An exposed strand edge asks two things of a binder: hydrogen-bond partners for its backbone, and side chains that cover the neighbouring nonpolar surface without stranding nearby charges. On this target, a STAS domain-containing protein from Aeromicrobium, such a strand lay beside a helix. All structures and outcomes here were predicted by a model, and none was measured.

The target sequence: MQTDFQFSCDPPLAQVRIFGELDPSTTAHLADVLECLATRGCTRVEVDVEEVTYVDESNLRVLRDEQLRLRARGGDLEVVGDSDYHRVVARRAGCADLFPSSLAEDAEPWEGVGS

The starting 89-residue minibinder: ERRRDRRALRRLRRALRRQDDGGTVRIKIEVARETAQRIFREIVRELLDQLDKGDEGALVTVRVPVQDDDTVVLWVRFTQRRRRRRRRR

In silico complex, binder last:
């Protein structure tokens, strides 16, 4: 199993794109990336999970905890590229508010324009 | 103890300096499982230091070993835009 972290930091903005699986073996690595970004002044972080094929509760908690931490400092962590799968796992893990679209409950269906 | 780790980090730093005028760095770092998290963190820090000179993203691959493997392979791929650290633009 391989997990790729792609990231950039242009303070205060950062982008992280993750490929592959987020399981318990990646929890510390994900936390390290986020911590390093915050330490360098990247307090507004975008995390793209479109290419994440598996995610567990512990990695979702890392994202949620960093989101809360950054919000307390006037920043944010926003997750983008989430799928129905990611949202289902997040609801079961008690992290549903990590994905604002799950709170809005499909306010704009994804198949609208491209018909 | 940590001699292999320091050598690997020196290789990374040297490779990143060579690509200071732009291009892609690709390097394979093999570390013991016990030190992989610390070395990963040092790699992330080093890559972020280089990003201050440009706006390209960095790609770090963490290969999680099979159960009997005590070596973790970290693939580092770093792409930097050409010389974007001008003093005045």
């Amino acid at each position: 199993m391989q997990t790729d972290f792609q990231f950039s930091c242009d303070p205060p903005l950062a982008q992280v794109r993750i490929f592959g699986e987020l399981d318990p073996s990646t929890t510390a690595h994900l936390a390290d990336v986020l911590e390093c970004l915050a330490t360098r002044g990247c307090t507004r972080v975008e995390v793209d999970v479109e290419e994440v094929t598996y995610v567990d509760e512990s990695n979702l908690r890392v994202l949620r905890d960093e989101q809360l931490r950054l919000r307390a400092r006037g920043g944010d962590l926003e997750v983008v590229g989430d799928s129905d799968y990611h949202r289902v796992v997040a609801r079961r893990a008690g992290c549903a508010d990590l994905f604002p679209s799950s709170l809005a409950e499909d306010a704009e269906p994804w198949e609208g324009v491209g018909s | 103890e940590r001699r292999r780790d320091r050598r690997a980090l020196r290789r990374l730093r040297r490779a990143l300096r060579r690509q200071d005028d732009g291009g892609t760095v690709r390097i394979k770092i093999e570390v013991a499982r016990e030190t992989a998290q610390r070395i990963f963190r040092e790699i992330v820090r080093e890559l972020l230091d280089q990003l201050d000179k440009g706006d390209e993203g960095a790609l770090v691959t963490v290969r999680v070993p099979v159960q009997d493997d005590d070596t973790v392979v970290l693939w580092v791929r770093f792409t930097q835009r050409r010389r974007r650290r001008r003093r005045r633009r």

At the outset, the binder's second strand paired with target T3, F5 and F7. Its second helix laid F40, V44 and L48 across the target's strand and helix, with salt bridges to target D32 and R40. Every substitution below was made in the binder.

In the first variant, P65E and V66E raised predicted binding. Neither strand position had made steady contact before. Now E65 touched target Q2, while E66 paired its backbone with target M1 and hydrogen-bonded to target S25. The pairing also shifted by two residues, bringing binder V60 opposite target F7 and binder V62 opposite target F5. Removing proline, which lacks a backbone NH, may have helped extend the strand. This became the running best.

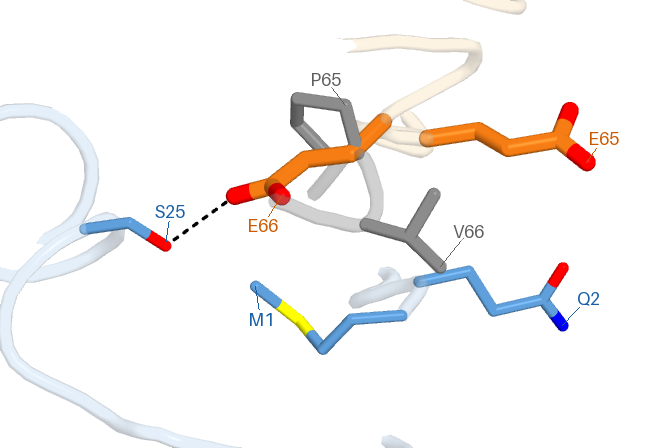
V66E and P65E near target M1, Q2 and S25, with the old binder laid onto the new pose, old side chains gray, new ones orange and target residues blue. Throughout, dashed lines are the polar contacts of just the one model drawn; only those that persist from model to model count as bonds in the text.

With R41Y, V44I, L48A and E66R in place, modelled binding was about the same as for the running best. On the helix, Y41 gave up salt bridges to target D32 and E35, and A48 kept only target R40 from leucine's broad patch. I44 and R66 preserved their predecessors' contacts. Binder L51 regained target F7 and S8, perhaps compensating. The set was dropped.

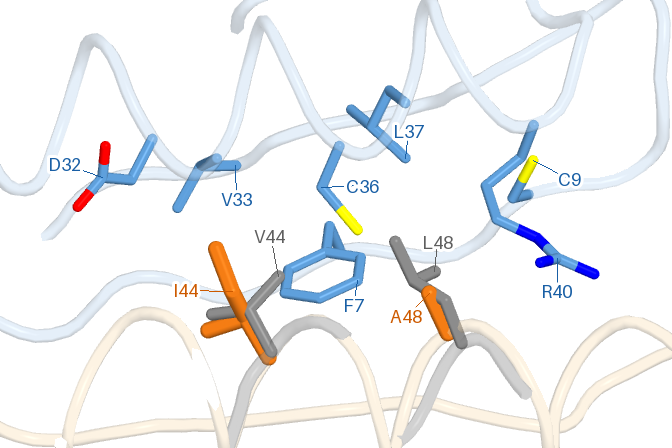
L48A and V44I beside target F7, V33, C36, L37 and R40.

A36S and V64L left predicted binding flat and were not kept. Helix residue S36 gained a hydrogen bond to target H29, and strand residue L64 added packing against target T3. However, binder E65 lost target Q2 and binder E66 lost its bond to target S25, so gains and losses may have cancelled.

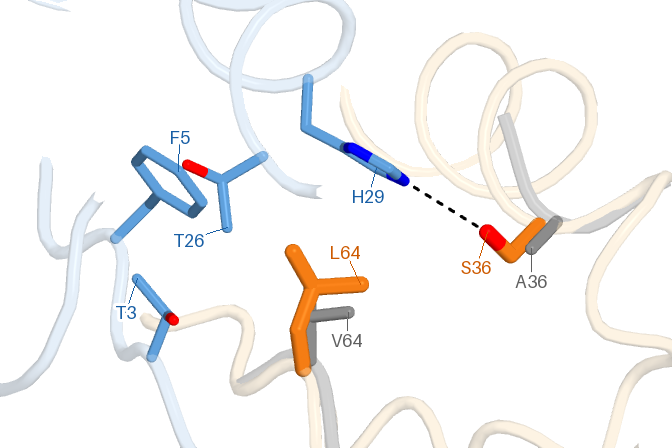
V64L and A36S with target T3, F5 and H29.

What A36P and E65A did was sharply reduce predicted binding, and both were discarded. A36 had only grazed target H29, and A65 loosened a contact with target Q2 that the previous variant had lost without net cost. Proline may instead have distorted the helix, since nearby binder F40 came away from target F5.

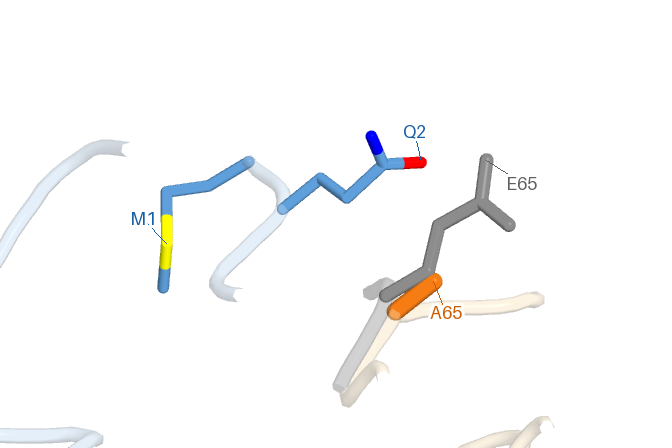
E65A beside target M1 and Q2.

In silico, V60I and V62I raised affinity, giving a new running best. Both retained their backbone bonds. I60 still rested on target F7, and I62 now reached that ring too. Isoleucine keeps valine's strand-friendly branching and adds one carbon, which plausibly filled the space better.

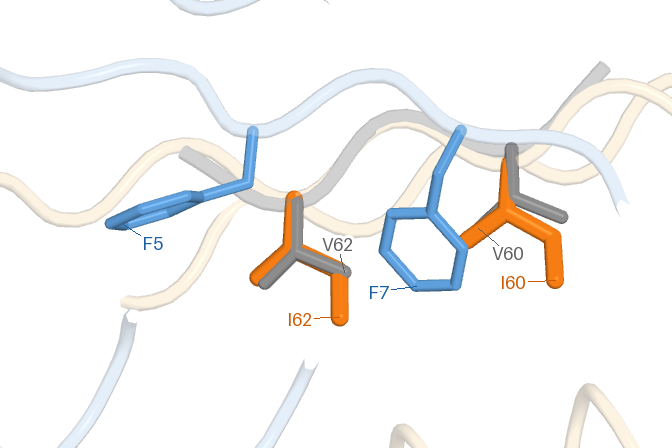
V62I and V60I against target F5 and F7.

Here D49W, L59Q, V64Q and E65N greatly lowered predicted binding and were set aside. W49 forfeited the salt bridge to target R40. Q64 traded packing on target F5 and H29 for a hydrogen bond to H29, and binder E66 unpaired from target M1. Q59 gained a bond to target Q6, while position 65 remained marginal. The new polar bonds apparently could not repay the losses.

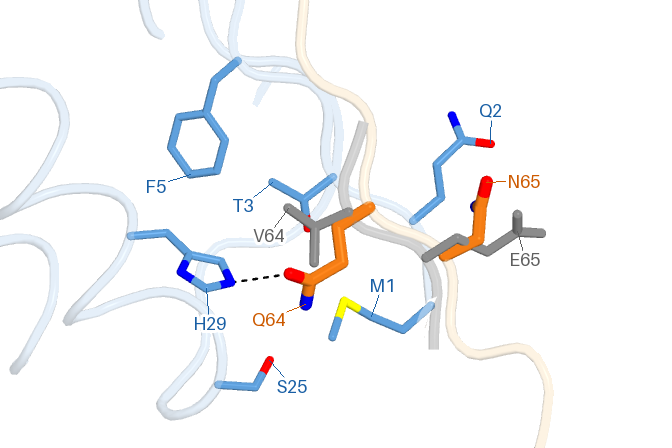
V64Q and E65N near target M1, Q2, T3, F5 and H29.

With Q37N, I60M, I62A and R63L, computed binding was far weaker, so the running best stood. Backbone pairing with target F7, F5 and M1 disappeared. A62 no longer reached the F7 ring, L63 could not replace arginine's salt bridge to target D4, and N37 withdrew from target A28. The strand seemed to have loosened, though no single substitution could be blamed.

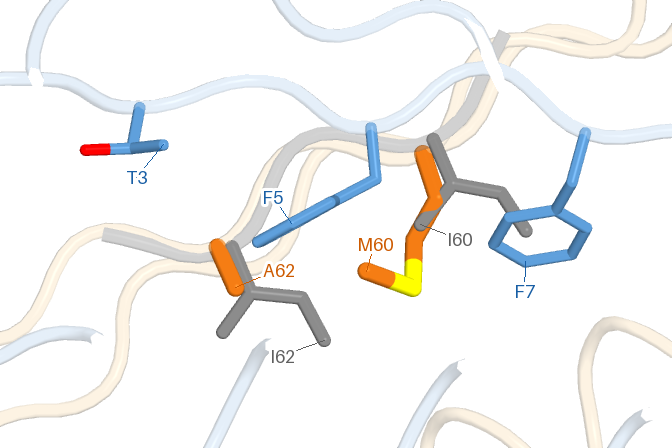
I60M and I62A near target T3, F5 and F7, with the old binder laid onto the new pose.

R45E, D52E, T79E and R82G moved predicted binding up, and all were carried forward. R45 had hardly met target R40, whereas E45 formed a hydrogen bond to it involving backbone. E52 retained aspartate's salt bridge to the same arginine. Replacing a positive charge with a negative one near R40 plausibly helped, although positions 79 and 82, which lacked steady contacts, may have contributed indirectly.

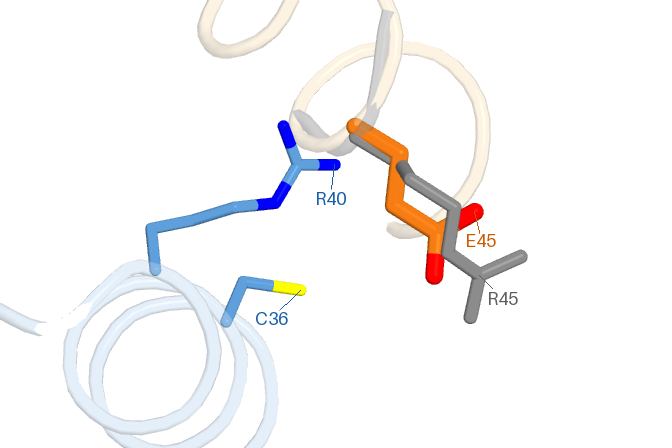
R45E beside target C36 and R40.

The effect of E1L, Q37P, G54Q and L59T was to boost predicted binding, making this the running best. P37 rested against target H29, where glutamine had met target A28, and binder L51 picked up target C9. T59 kept its contact with target Q6, and threonine generally suits strands. Loop positions 1 and 54 made no steady contact. These small shifts did not clearly explain the gain.

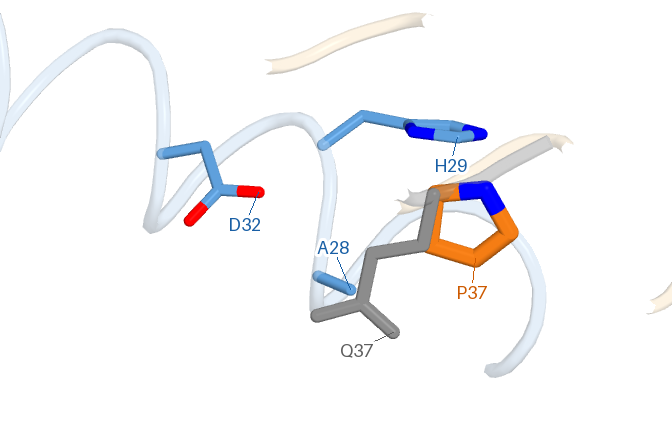
Q37P near target A28, H29 and D32.

In silico, F40I and L48V cut affinity severely and were rejected. F40 had spanned target F5, H29 and V33, but I40 reached only H29. V48 lost target F7, C36 and L37, keeping just R40. Since alanine at 48 had been tolerated in another combination, losing the ring at 40 was the likelier cause, though branching close to the backbone also suits helices poorly.

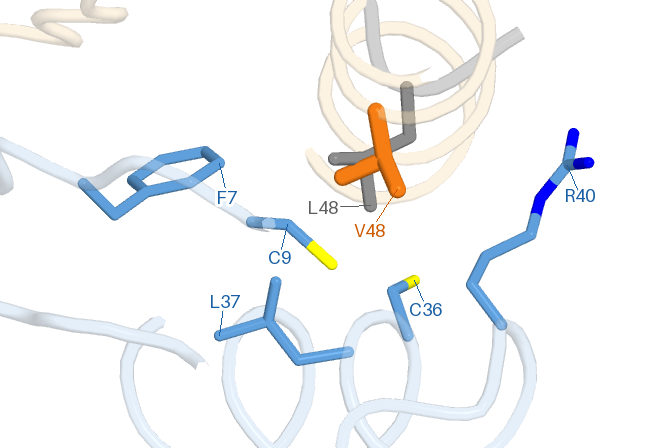
L48V with target F7, C36, L37 and R40.

Here E34R, P37A, R41K and E65Q kept predicted binding steady and were not adopted. K41 held the salt bridge to target E35 but lost the one to D32, while A37 only brushed target H29. Positions 34 and 65 made little or no contact either way. These peripheral sites appeared forgiving.

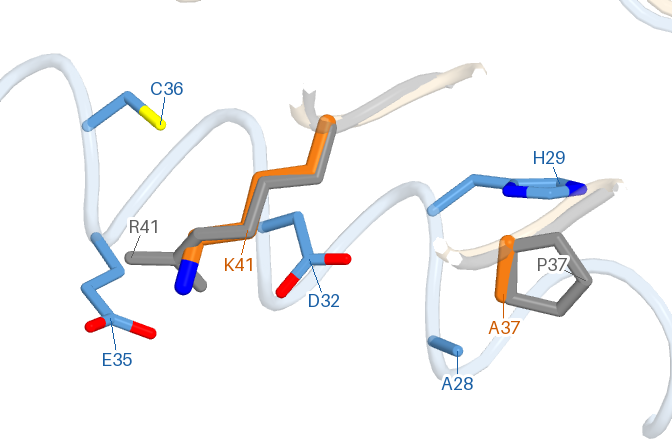
R41K and P37A near target H29, D32, E35 and C36.

With V44G and I60T in place, expected binding was weaker, and neither was retained. Glycine removed the helix side chain that had covered target F7 and C36. T60 kept its pairing and packing but put a hydroxyl near the F7 ring. Thinner nonpolar cover probably outweighed a new salt bridge from binder E45 to target R40.

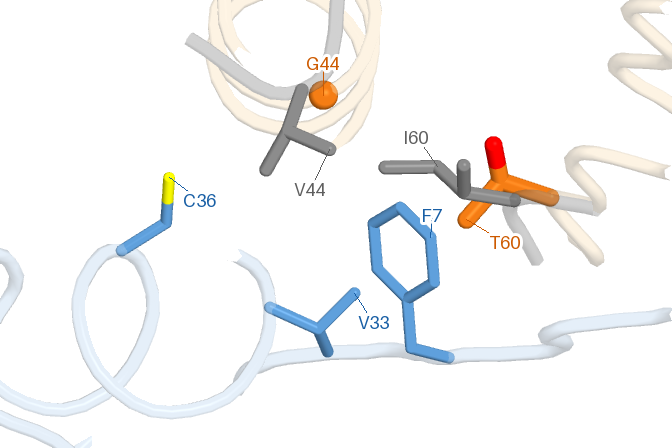
I60T and V44G around target F7, V33 and C36.

P37H, F40Y, I60F and R63G sent predicted binding far down and were discarded. H37 gained a hydrogen bond to target D32, but Y40 lost target F5 and G63 lost the salt bridge to target D4. F60 still touched target F7, while binder I62 and V64 slipped off target F7 and F5, respectively. Bulkier rings and a flexible glycine may together have unsettled the strand.

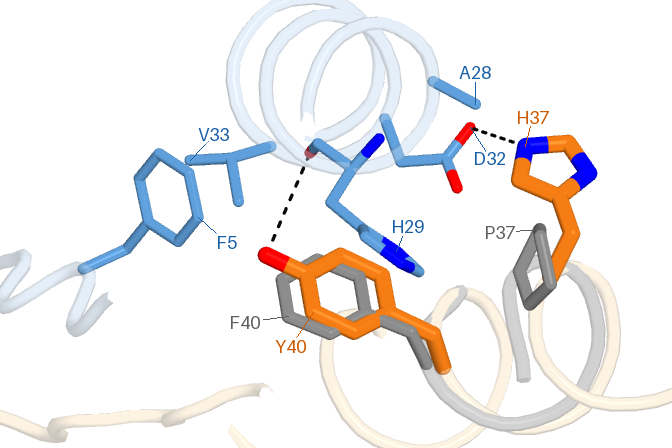
F40Y and P37H near target F5, A28, H29, D32 and V33.

What I60M and T61N did was leave predicted binding as it was, so the running best stayed. M60 preserved both pairing and packing with target F7, suggesting that methionine alone had not caused the earlier loosening. N61 added a hydrogen bond to target D4 and contact with target Q6, without evident benefit.

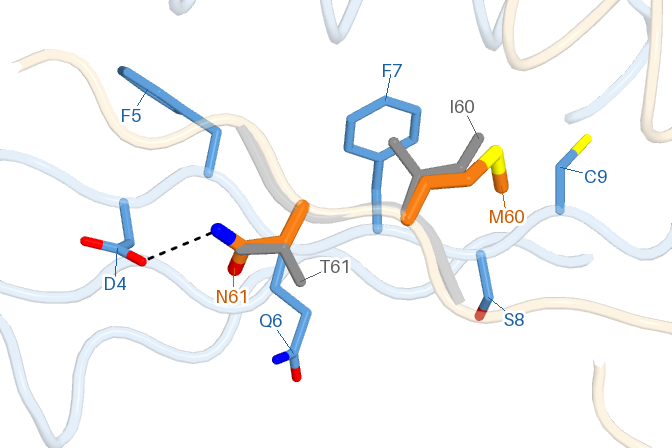
I60M and T61N along target D4, F5, Q6 and F7.

In silico, L48W and I60Y lowered affinity steeply and were dropped. W48 kept all of leucine's partners and added target C9, while Y60 remained paired with target F7. The contacts hardly explained the fall, but two large rings may have crowded the space around F7.

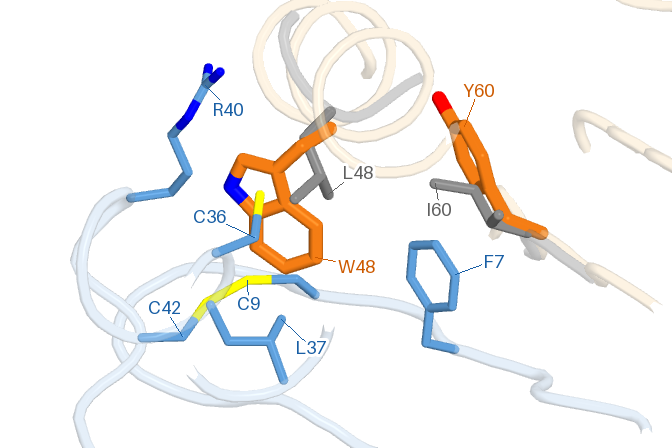
L48W and I60Y around target F7, C9, C36, L37 and R40.

Here I62W and R63K greatly weakened predicted binding, and the model could not place the binder reliably. I62 had paired with target F5 and covered target F7, while R63 had formed a salt bridge with target D4. Lysine preserves that charge, so tryptophan's bulk was the more plausible culprit, though new contacts could not be assessed. Neither was kept.

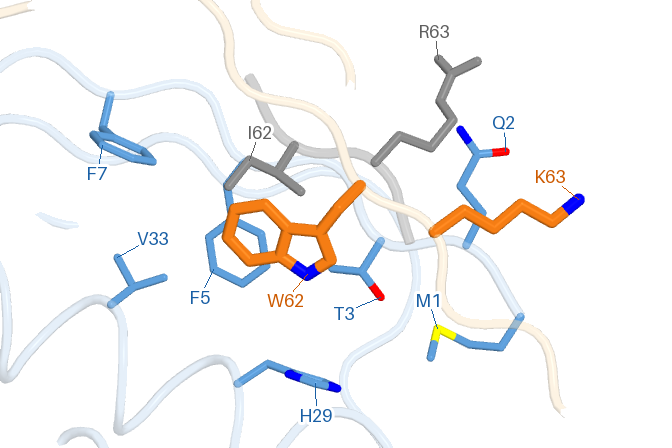
I62W and R63K near target Q2, T3, F5 and F7.

The best design overall was the variant that added E1L, Q37P, G54Q and L59T to the substitutions already carried forward. It had a confidently modelled interface and was predicted to bind far better than the start.

Its sequence: LRRRDRRALRRLRRALRRQDDGGTVRIKIEVARETAPRIFREIVEELLDQLEKQDEGATITIRVEEQDDDTVVLWVRFEQRGRRRRRRR

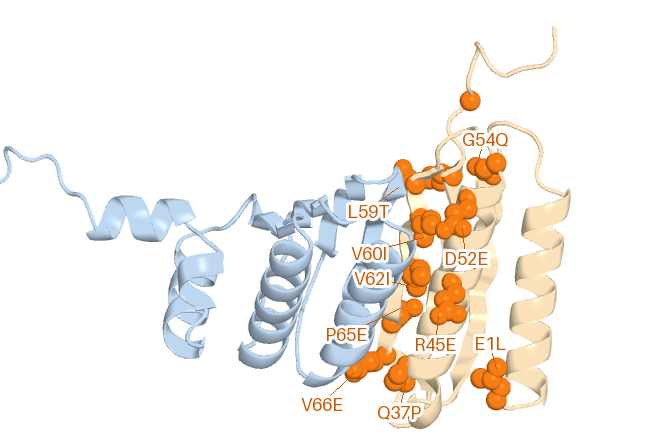
The final complex, with the target pale blue, the binder pale orange and side chains that differ from the start as orange spheres.

For this target, the predictions favored a binder strand whose positions 60, 62, 64 and 66 paired with target F7, F5, T3 and M1. They favored medium aliphatic side chains at 60, 62 and 64, notably isoleucine at the first two, and arginine at 63 facing target D4. On the binder helix, the preferred arrangement was phenylalanine at 40, aliphatic residues at 44 and 48, and acids at 45, 49 and 52 around target R40.

Although substitutions were always tested in groups, the predictions argued against aromatic bulk at binder positions 48, 60 and 62, replacing F40, stripping the side chain from 44 or 62, placing proline at 36, and trading nonpolar packing for extra hydrogen bonds.